# Fitting a nanobody to a response regulator

An arginine projects from a helix of the target, offering a binder both a positive charge and a long side chain to lean against. The target is a response regulator transcription factor from the Terrabacteria group, possibly just one domain of it, and the binder is a nanobody. Every structure and binding outcome here is computed, not measured.

Target sequence: MAQTEAPPLQQLTKREREVLDLVVAGLNNAAIARRLFISERTVKYHIGNIYGKLGVKNRTEAVLVALKSRA

Starting nanobody: QVQLQESGGGLVQPGGSLRLSCAASGTGAKIKDMGWYRQAPGKERELVASIDVFGETKYAESVEGRFTISRDNVKNTLYLQMNSLKPEDTAMYYCRDYDTDSWGQGTQVTVSS

The two are predicted to dock like this:
Amino acid sequence: MAQTEAPPLQQLTKREREVLDLVVAGLNNAAIARRLFISERTVKYHIGNIYGKLGVKNRTEAVLVALKSRA
Amino acid sequence: QVQLQESGGGLVQPGGSLRLSCAASGTGAKIKDMGWYRQAPGKERELVASIDVFGETKYAESVEGRFTISRDNVKNTLYLQMNSLKPEDTAMYYCRDYDTDSWGQGTQVTVSS
Repeated sequence: MAQTEAPPLQQLTKREREVLDLVVAGLNNAAIARRLFISERTVKYHIGNIYGKLGVKNRTEAVLVALKSRA
Repeated sequence: QVQLQESGGGLVQPGGSLRLSCAASGTGAKIKDMGWYRQAPGKERELVASIDVFGETKYAESVEGRFTISRDNVKNTLYLQMNSLKPEDTAMYYCRDYDTDSWGQGTQVTVSS
């Protein structure tokens, strides 16, 4: 059986990691959009990709994955 | 990895126009966040314009109304149309791909009075 544990954060692009870091910092989508000079629509797009890559269903789970990898 | 190559810079008189191009290789035809930056001698690199994955654009106040960022997904090329150029626009211009945090080597724009 192949080891299929993909390190979740390594699958993120640098842009996606930047978005995730701001989510962890507590910024809402509008604030992230302003910080990164992109639209809220694009923030939601990145967040959806992040959830898919991390295998999570919501913001709380995404934050937990990010925090565990930092510990 | 993404490789970026800028072109289209040159010497131009005030009031003139230039169109910069940034050819991307090693990427698919996917929509991406990208931007143009510039760096004048003795100054820090600053954002000039950005375009996000859905094609929405943002501009530095100093260039708004004069510069237009655009993208051709078929050619994988980012553009910066620069109109009404001023001596203050003189700088090395760089494109950036945010997904990989990649930069081109730059193209010089010189606006001389």

Numbering runs sequentially along each chain and follows no antibody scheme. The arginine, target R15, meets D33 in the binder's CDR1 loop and Y98 in CDR3, while CDR2 covers the target loop and helix from F37 to Y45. Each round mutates the parent, the best binder so far.

## Round 1

Does D52E leave binding unchanged?

Result: No, predicted binding goes down. Binder D52 rests against target I38 and T42 and hydrogen-bonds to T42 and to the side chain and backbone of S39. Glutamate keeps the charge but adds a carbon, which may fit poorly in this particular parent. The variant has no reliable pose to confirm that.

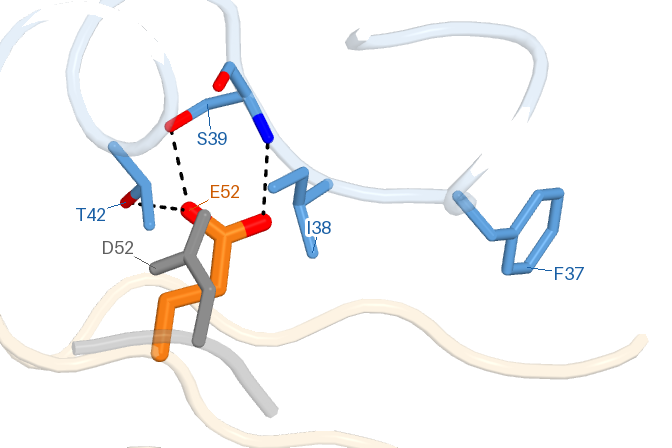
D52E near target F37, I38, S39 and T42, with the old side chain gray, the new one orange and target residues blue. Here and below, any dashes link polar atoms that lie close in one sampled model; only those that persist from model to model count as bonds in the text.

## Round 2

Which binds more strongly, the parent or a variant with Y98D and D99W?

Result: The parent is predicted to, by a wide margin. Binder Y98 lies against target R15, while binder D99 touches target T13 and pairs backbone to backbone with K14. The mutations reverse the order of ring and acid in CDR3, and no dependable pose emerges. Either could be responsible.

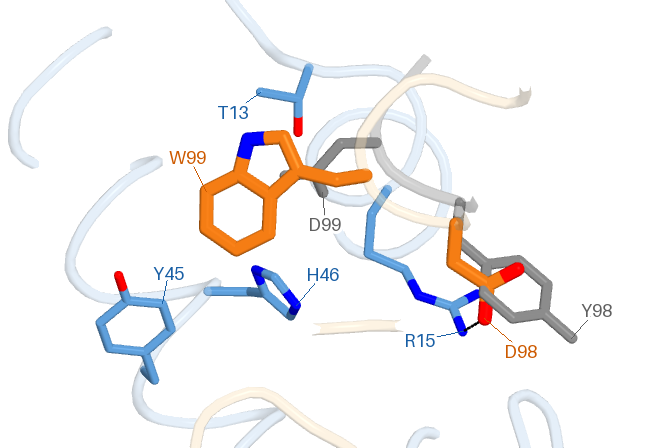
Y98D and D99W with target T13, R15, Y45 and H46.

## Round 3

How does predicted affinity change with D33S and Y98L?

Result: Predicted affinity falls sharply. Binder D33 forms a salt bridge with target R15 and a hydrogen bond with H46. Serine lacks the charge and leucine lacks the ring, so both may loosen the hold on R15, although the new contacts are uncertain.

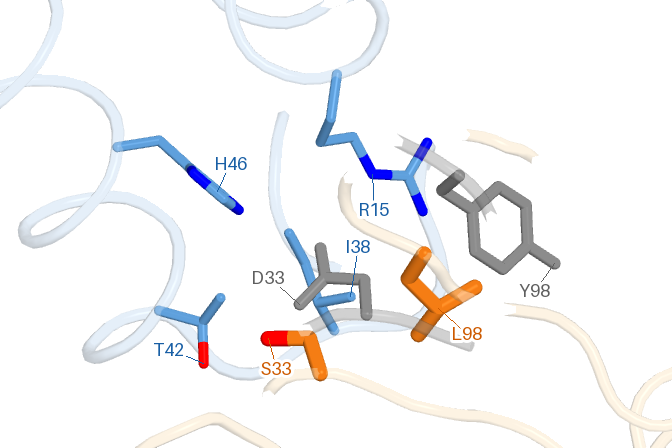
D33S and Y98L with target R15, I38, T42 and H46.

## Round 4

Would ordering D99S give me a better binder?

Result: No, the prediction is a much worse binder, with no settled placement. Serine could in principle keep the backbone hydrogen bond to target K14. The loss therefore suggests that the aspartate side chain matters, perhaps through its fit against target T13 or its charge near K14 and R15.

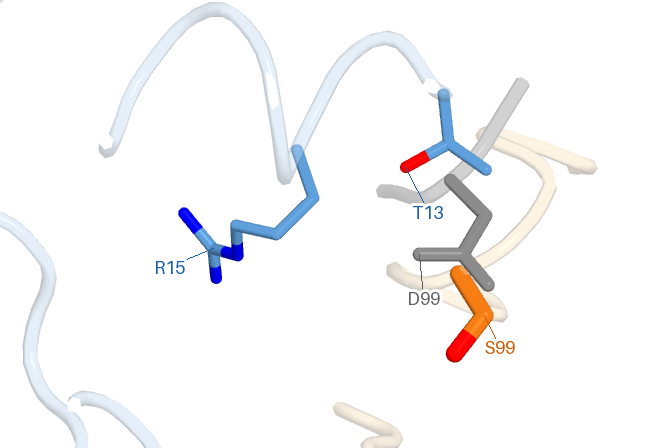
D99S beside target T13 and R15.

## Round 5

Would V53T with D101A compromise the binder's hold?

Result: Yes, the modelled hold weakens. Binder V53 sits against target T42 and Y45, whereas binder D101, in CDR3, only grazes target K14. Threonine puts a hydroxyl where a methyl group was, and alanine removes a charge near a lysine. Either might cost affinity, and the pose is too uncertain to say which.

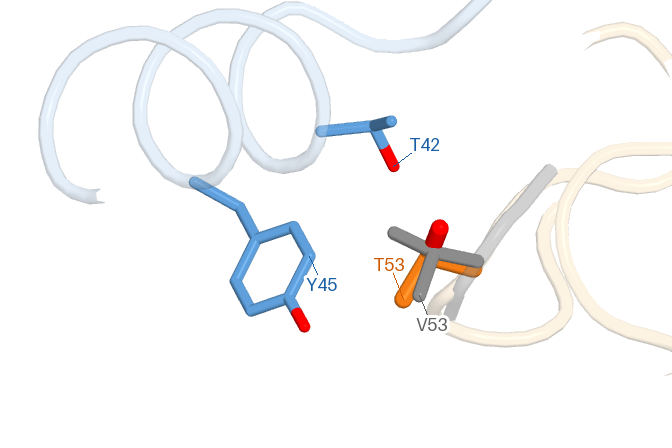
V53T beside target T42 and Y45.

## Round 6

Is Y98V a gain-of-affinity mutation?

Result: No, it reduces predicted affinity. Tyrosine offers target R15 a broad aromatic surface that a short, branched valine probably cannot replace. This is an inference from the parent, since the variant's position is unresolved.

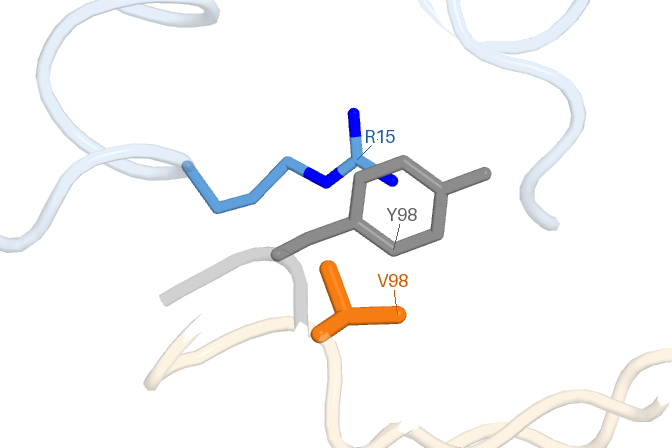
Y98V beside target R15.

## Round 7

Do F54N and Y98E together leave binding unchanged?

Result: No, computed binding drops steeply. Binder F54, in CDR2, nestles against target R41, T42 and Y45. Polar side chains replace both this ring and the one beside target R15, plausibly weakening the packing at both patches. No clear binding arrangement remains.

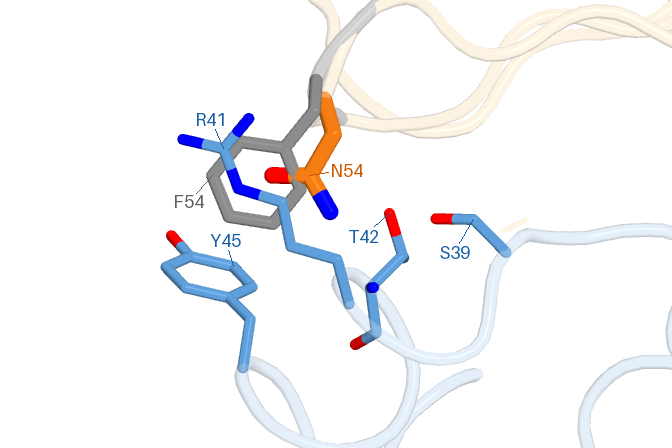
F54N, overlaid on the parent's pose, with target S39, R41, T42 and Y45.

## Round 8

How does D33H with Y98Q rank against the parent?

Result: The parent is expected to bind far more strongly, and the variant cannot be placed reliably. As in round 3, target R15 loses both its acidic partner and its aromatic neighbor. Histidine and glutamine can form hydrogen bonds, but together they apparently make poor substitutes.

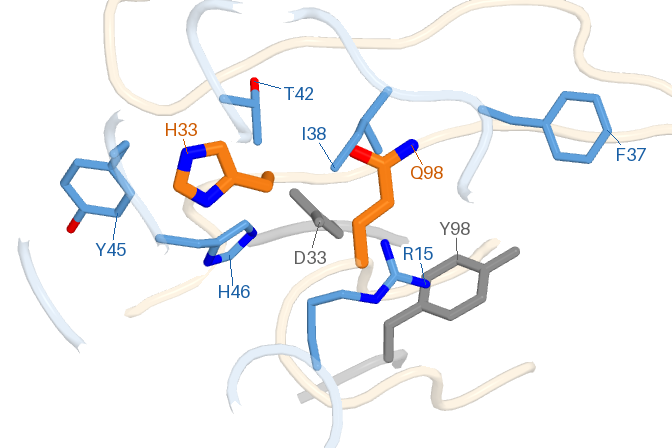
D33H and Y98Q with target R15, F37, I38, T42, Y45 and H46.

## Round 9

What happens to predicted affinity with I31L and F54L?

Result: Predicted affinity rises, and this variant becomes the parent. Binder L54 keeps the ring's contacts with target R41, T42 and Y45, so a smaller hydrophobic side chain seems sufficient. Binder position 31, in CDR1, has no consistent target contact before or after. Elsewhere, binder D99 gains a hydrogen bond to target T13. Neither mutation can be credited alone.

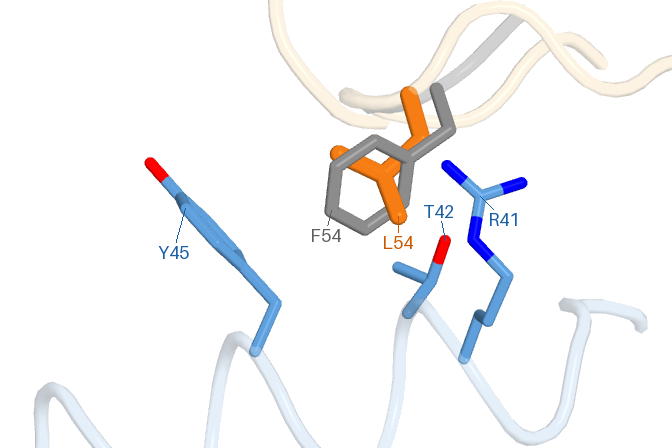
F54L with target R41, T42 and Y45.

## Round 10

Would ordering A29V with D52E give me a better binder than I have now?

Result: Yes, it is predicted to bind better, and both mutations carry forward. Binder E52 keeps the aspartate's contacts and adds packing against target S39. Binder position 29, in CDR1, makes no lasting contact in either form. Meanwhile, binder S50 loses its hydrogen bond to the target F37 backbone, and binder L54 loses touch with target T42.

D52E alone does worse in round 1, so its effect may depend on A29V or the round 9 mutations, or A29V may supply the gain itself. The contacts do not explain the difference.

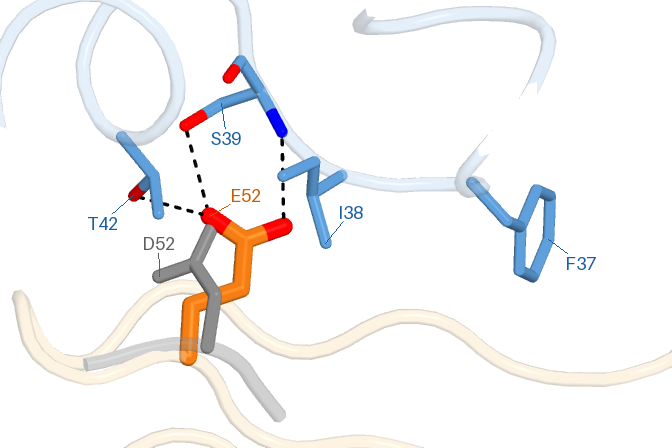
D52E with target F37, I38, S39 and T42.

## Round 11

Are E52P and L54M likely to loosen the grip on the target?

Result: Yes, the predicted grip is far weaker, and the pose becomes doubtful. Proline cannot make the glutamate's hydrogen bonds to target S39 and T42, and it may distort CDR2. Methionine adds flexibility where leucine meets target R41 and Y45, but its share of the loss is unknown.

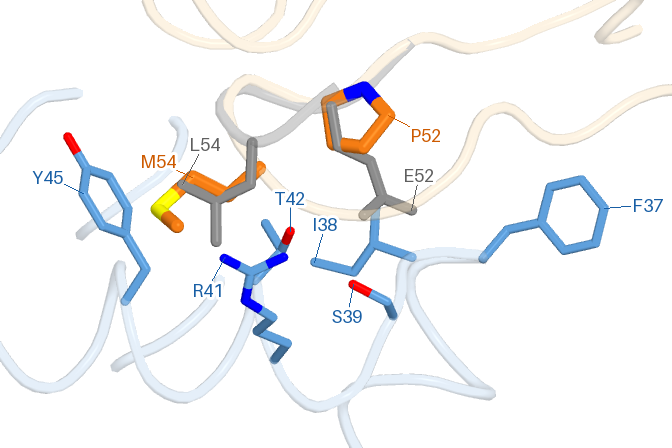
E52P and L54M, overlaid on the parent's pose, with target F37, I38, S39, R41, T42 and Y45.

## Round 12

Does pairing V53T with D99Y bring a gain in affinity?

Result: No, computed affinity is greatly reduced. In this parent, binder V53 touches target Y45, and binder D99 hydrogen-bonds to target T13 and the K14 backbone. Trading that small acid for a bulky ring may disrupt CDR3, though V53T could contribute and the new contacts are unclear.

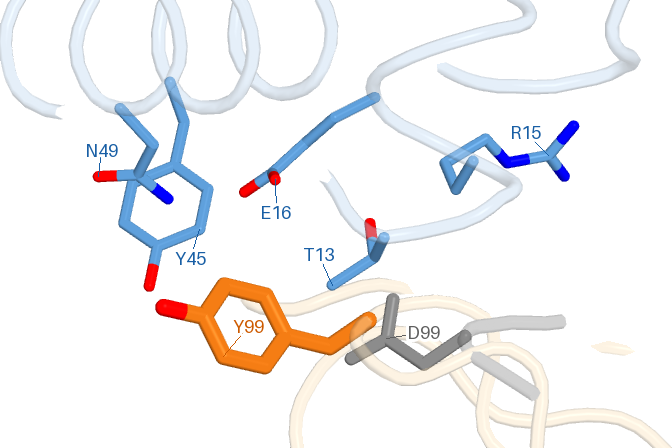
D99Y with target T13, R15, E16, Y45 and N49.

## Round 13

Does binding stay the same with L54M and D99Y?

Result: No, predicted binding falls a long way, without a trustworthy pose. The binder gives up the leucine against target R41 and Y45 and the aspartate at target T13. Every variant lacking D99 fares much worse, which points to that position without clearing L54M.

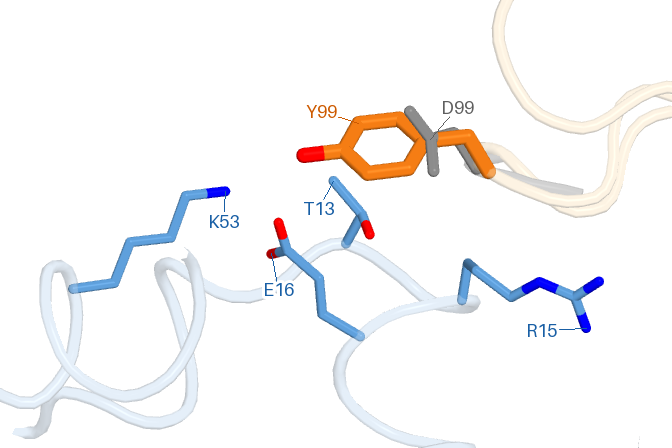
D99Y, overlaid on the parent's pose, with target T13, R15, E16 and K53.

## Round 14

Which holds the target more strongly, E56D or the parent?

Result: The variant is predicted to be stronger and becomes the parent. Binder E56, in CDR2, only brushes target S39. The shorter aspartate settles against S39, hydrogen-bonds to it and forms a salt bridge with target R41. Binder L54 also gains a backbone hydrogen bond to R41. Since the charge is unchanged, better placement of the carboxylate probably explains the gain.

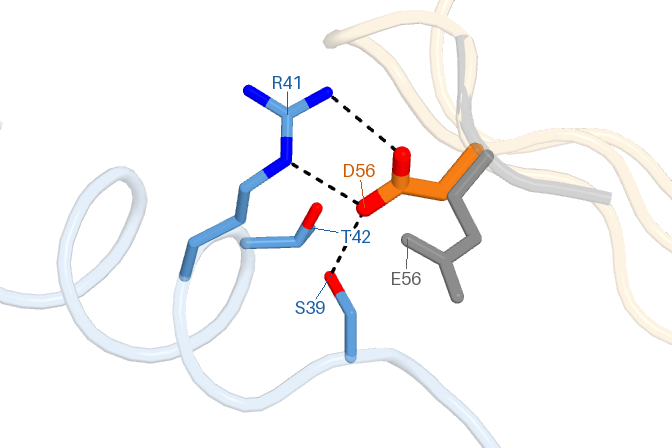
E56D with target S39, R41 and T42.

## Round 15

How does predicted affinity respond to E52V?

Result: Predicted affinity falls heavily. Valine still touches target I38 and T42, but the hydrogen bonds to S39 and T42 disappear, and binder positions 52 and 56 both stop packing against S39. Hydrophobic contact alone seems insufficient beside these hydroxyl and backbone groups.

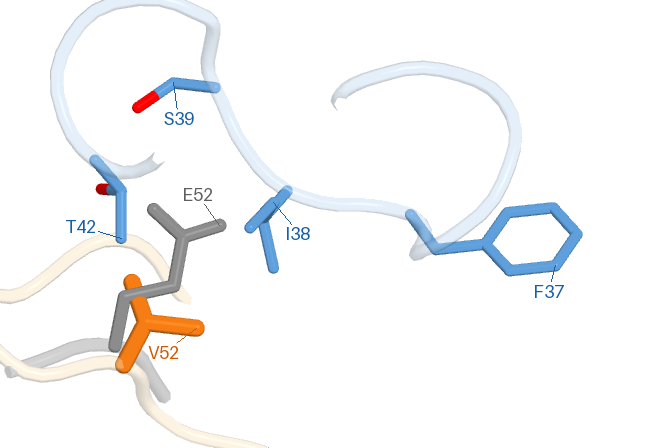
E52V with target F37, I38, S39 and T42.

## Round 16

Would K58W be a better binder to order?

Result: No, it is expected to bind less well. Binder K58, in CDR2, lies along target F37 and I38, probably using the hydrocarbon part of its flexible side chain. Tryptophan makes no stable target contact, perhaps because its rigid rings cannot follow the same path.

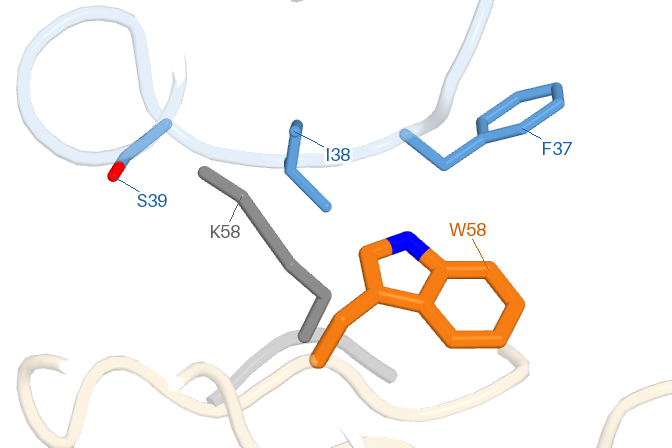
K58W with target F37, I38 and S39.

## What does this target want from a binder?

The best design comes from round 14 and carries A29V, I31L, D52E, F54L and E56D. It is predicted to bind far better than the start, with moderate confidence in the modelled interface.

Final nanobody: QVQLQESGGGLVQPGGSLRLSCAASGTGVKLKDMGWYRQAPGKERELVASIEVLGDTKYAESVEGRFTISRDNVKNTLYLQMNSLKPEDTAMYYCRDYDTDSWGQGTQVTVSS

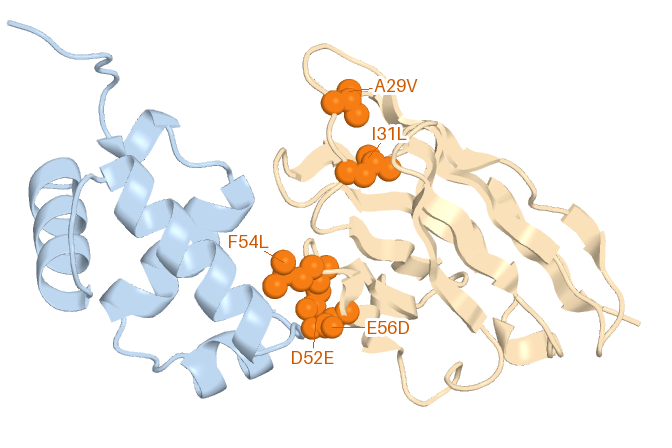
The final complex, with the target pale blue, the binder pale orange and side chains that differ from the start shown as orange spheres.

Around target S39, R41 and T42, the predictions favor well-placed acids in CDR2: aspartate at binder position 56 and glutamate at 52, the latter supported only alongside the accompanying mutations. They also favor modest hydrophobic side chains, binder V53 and L54, against target Y45, and a flexible binder K58 across target F37 and I38.

Around target T13 to R15, they favor keeping the binder's acidic D33, aromatic Y98 and small, acidic D99, although D33 is never changed alone. They argue against removing these acids, stripping the ring from position 98, or adding bulk at 58 simply because the facing surface is hydrophobic.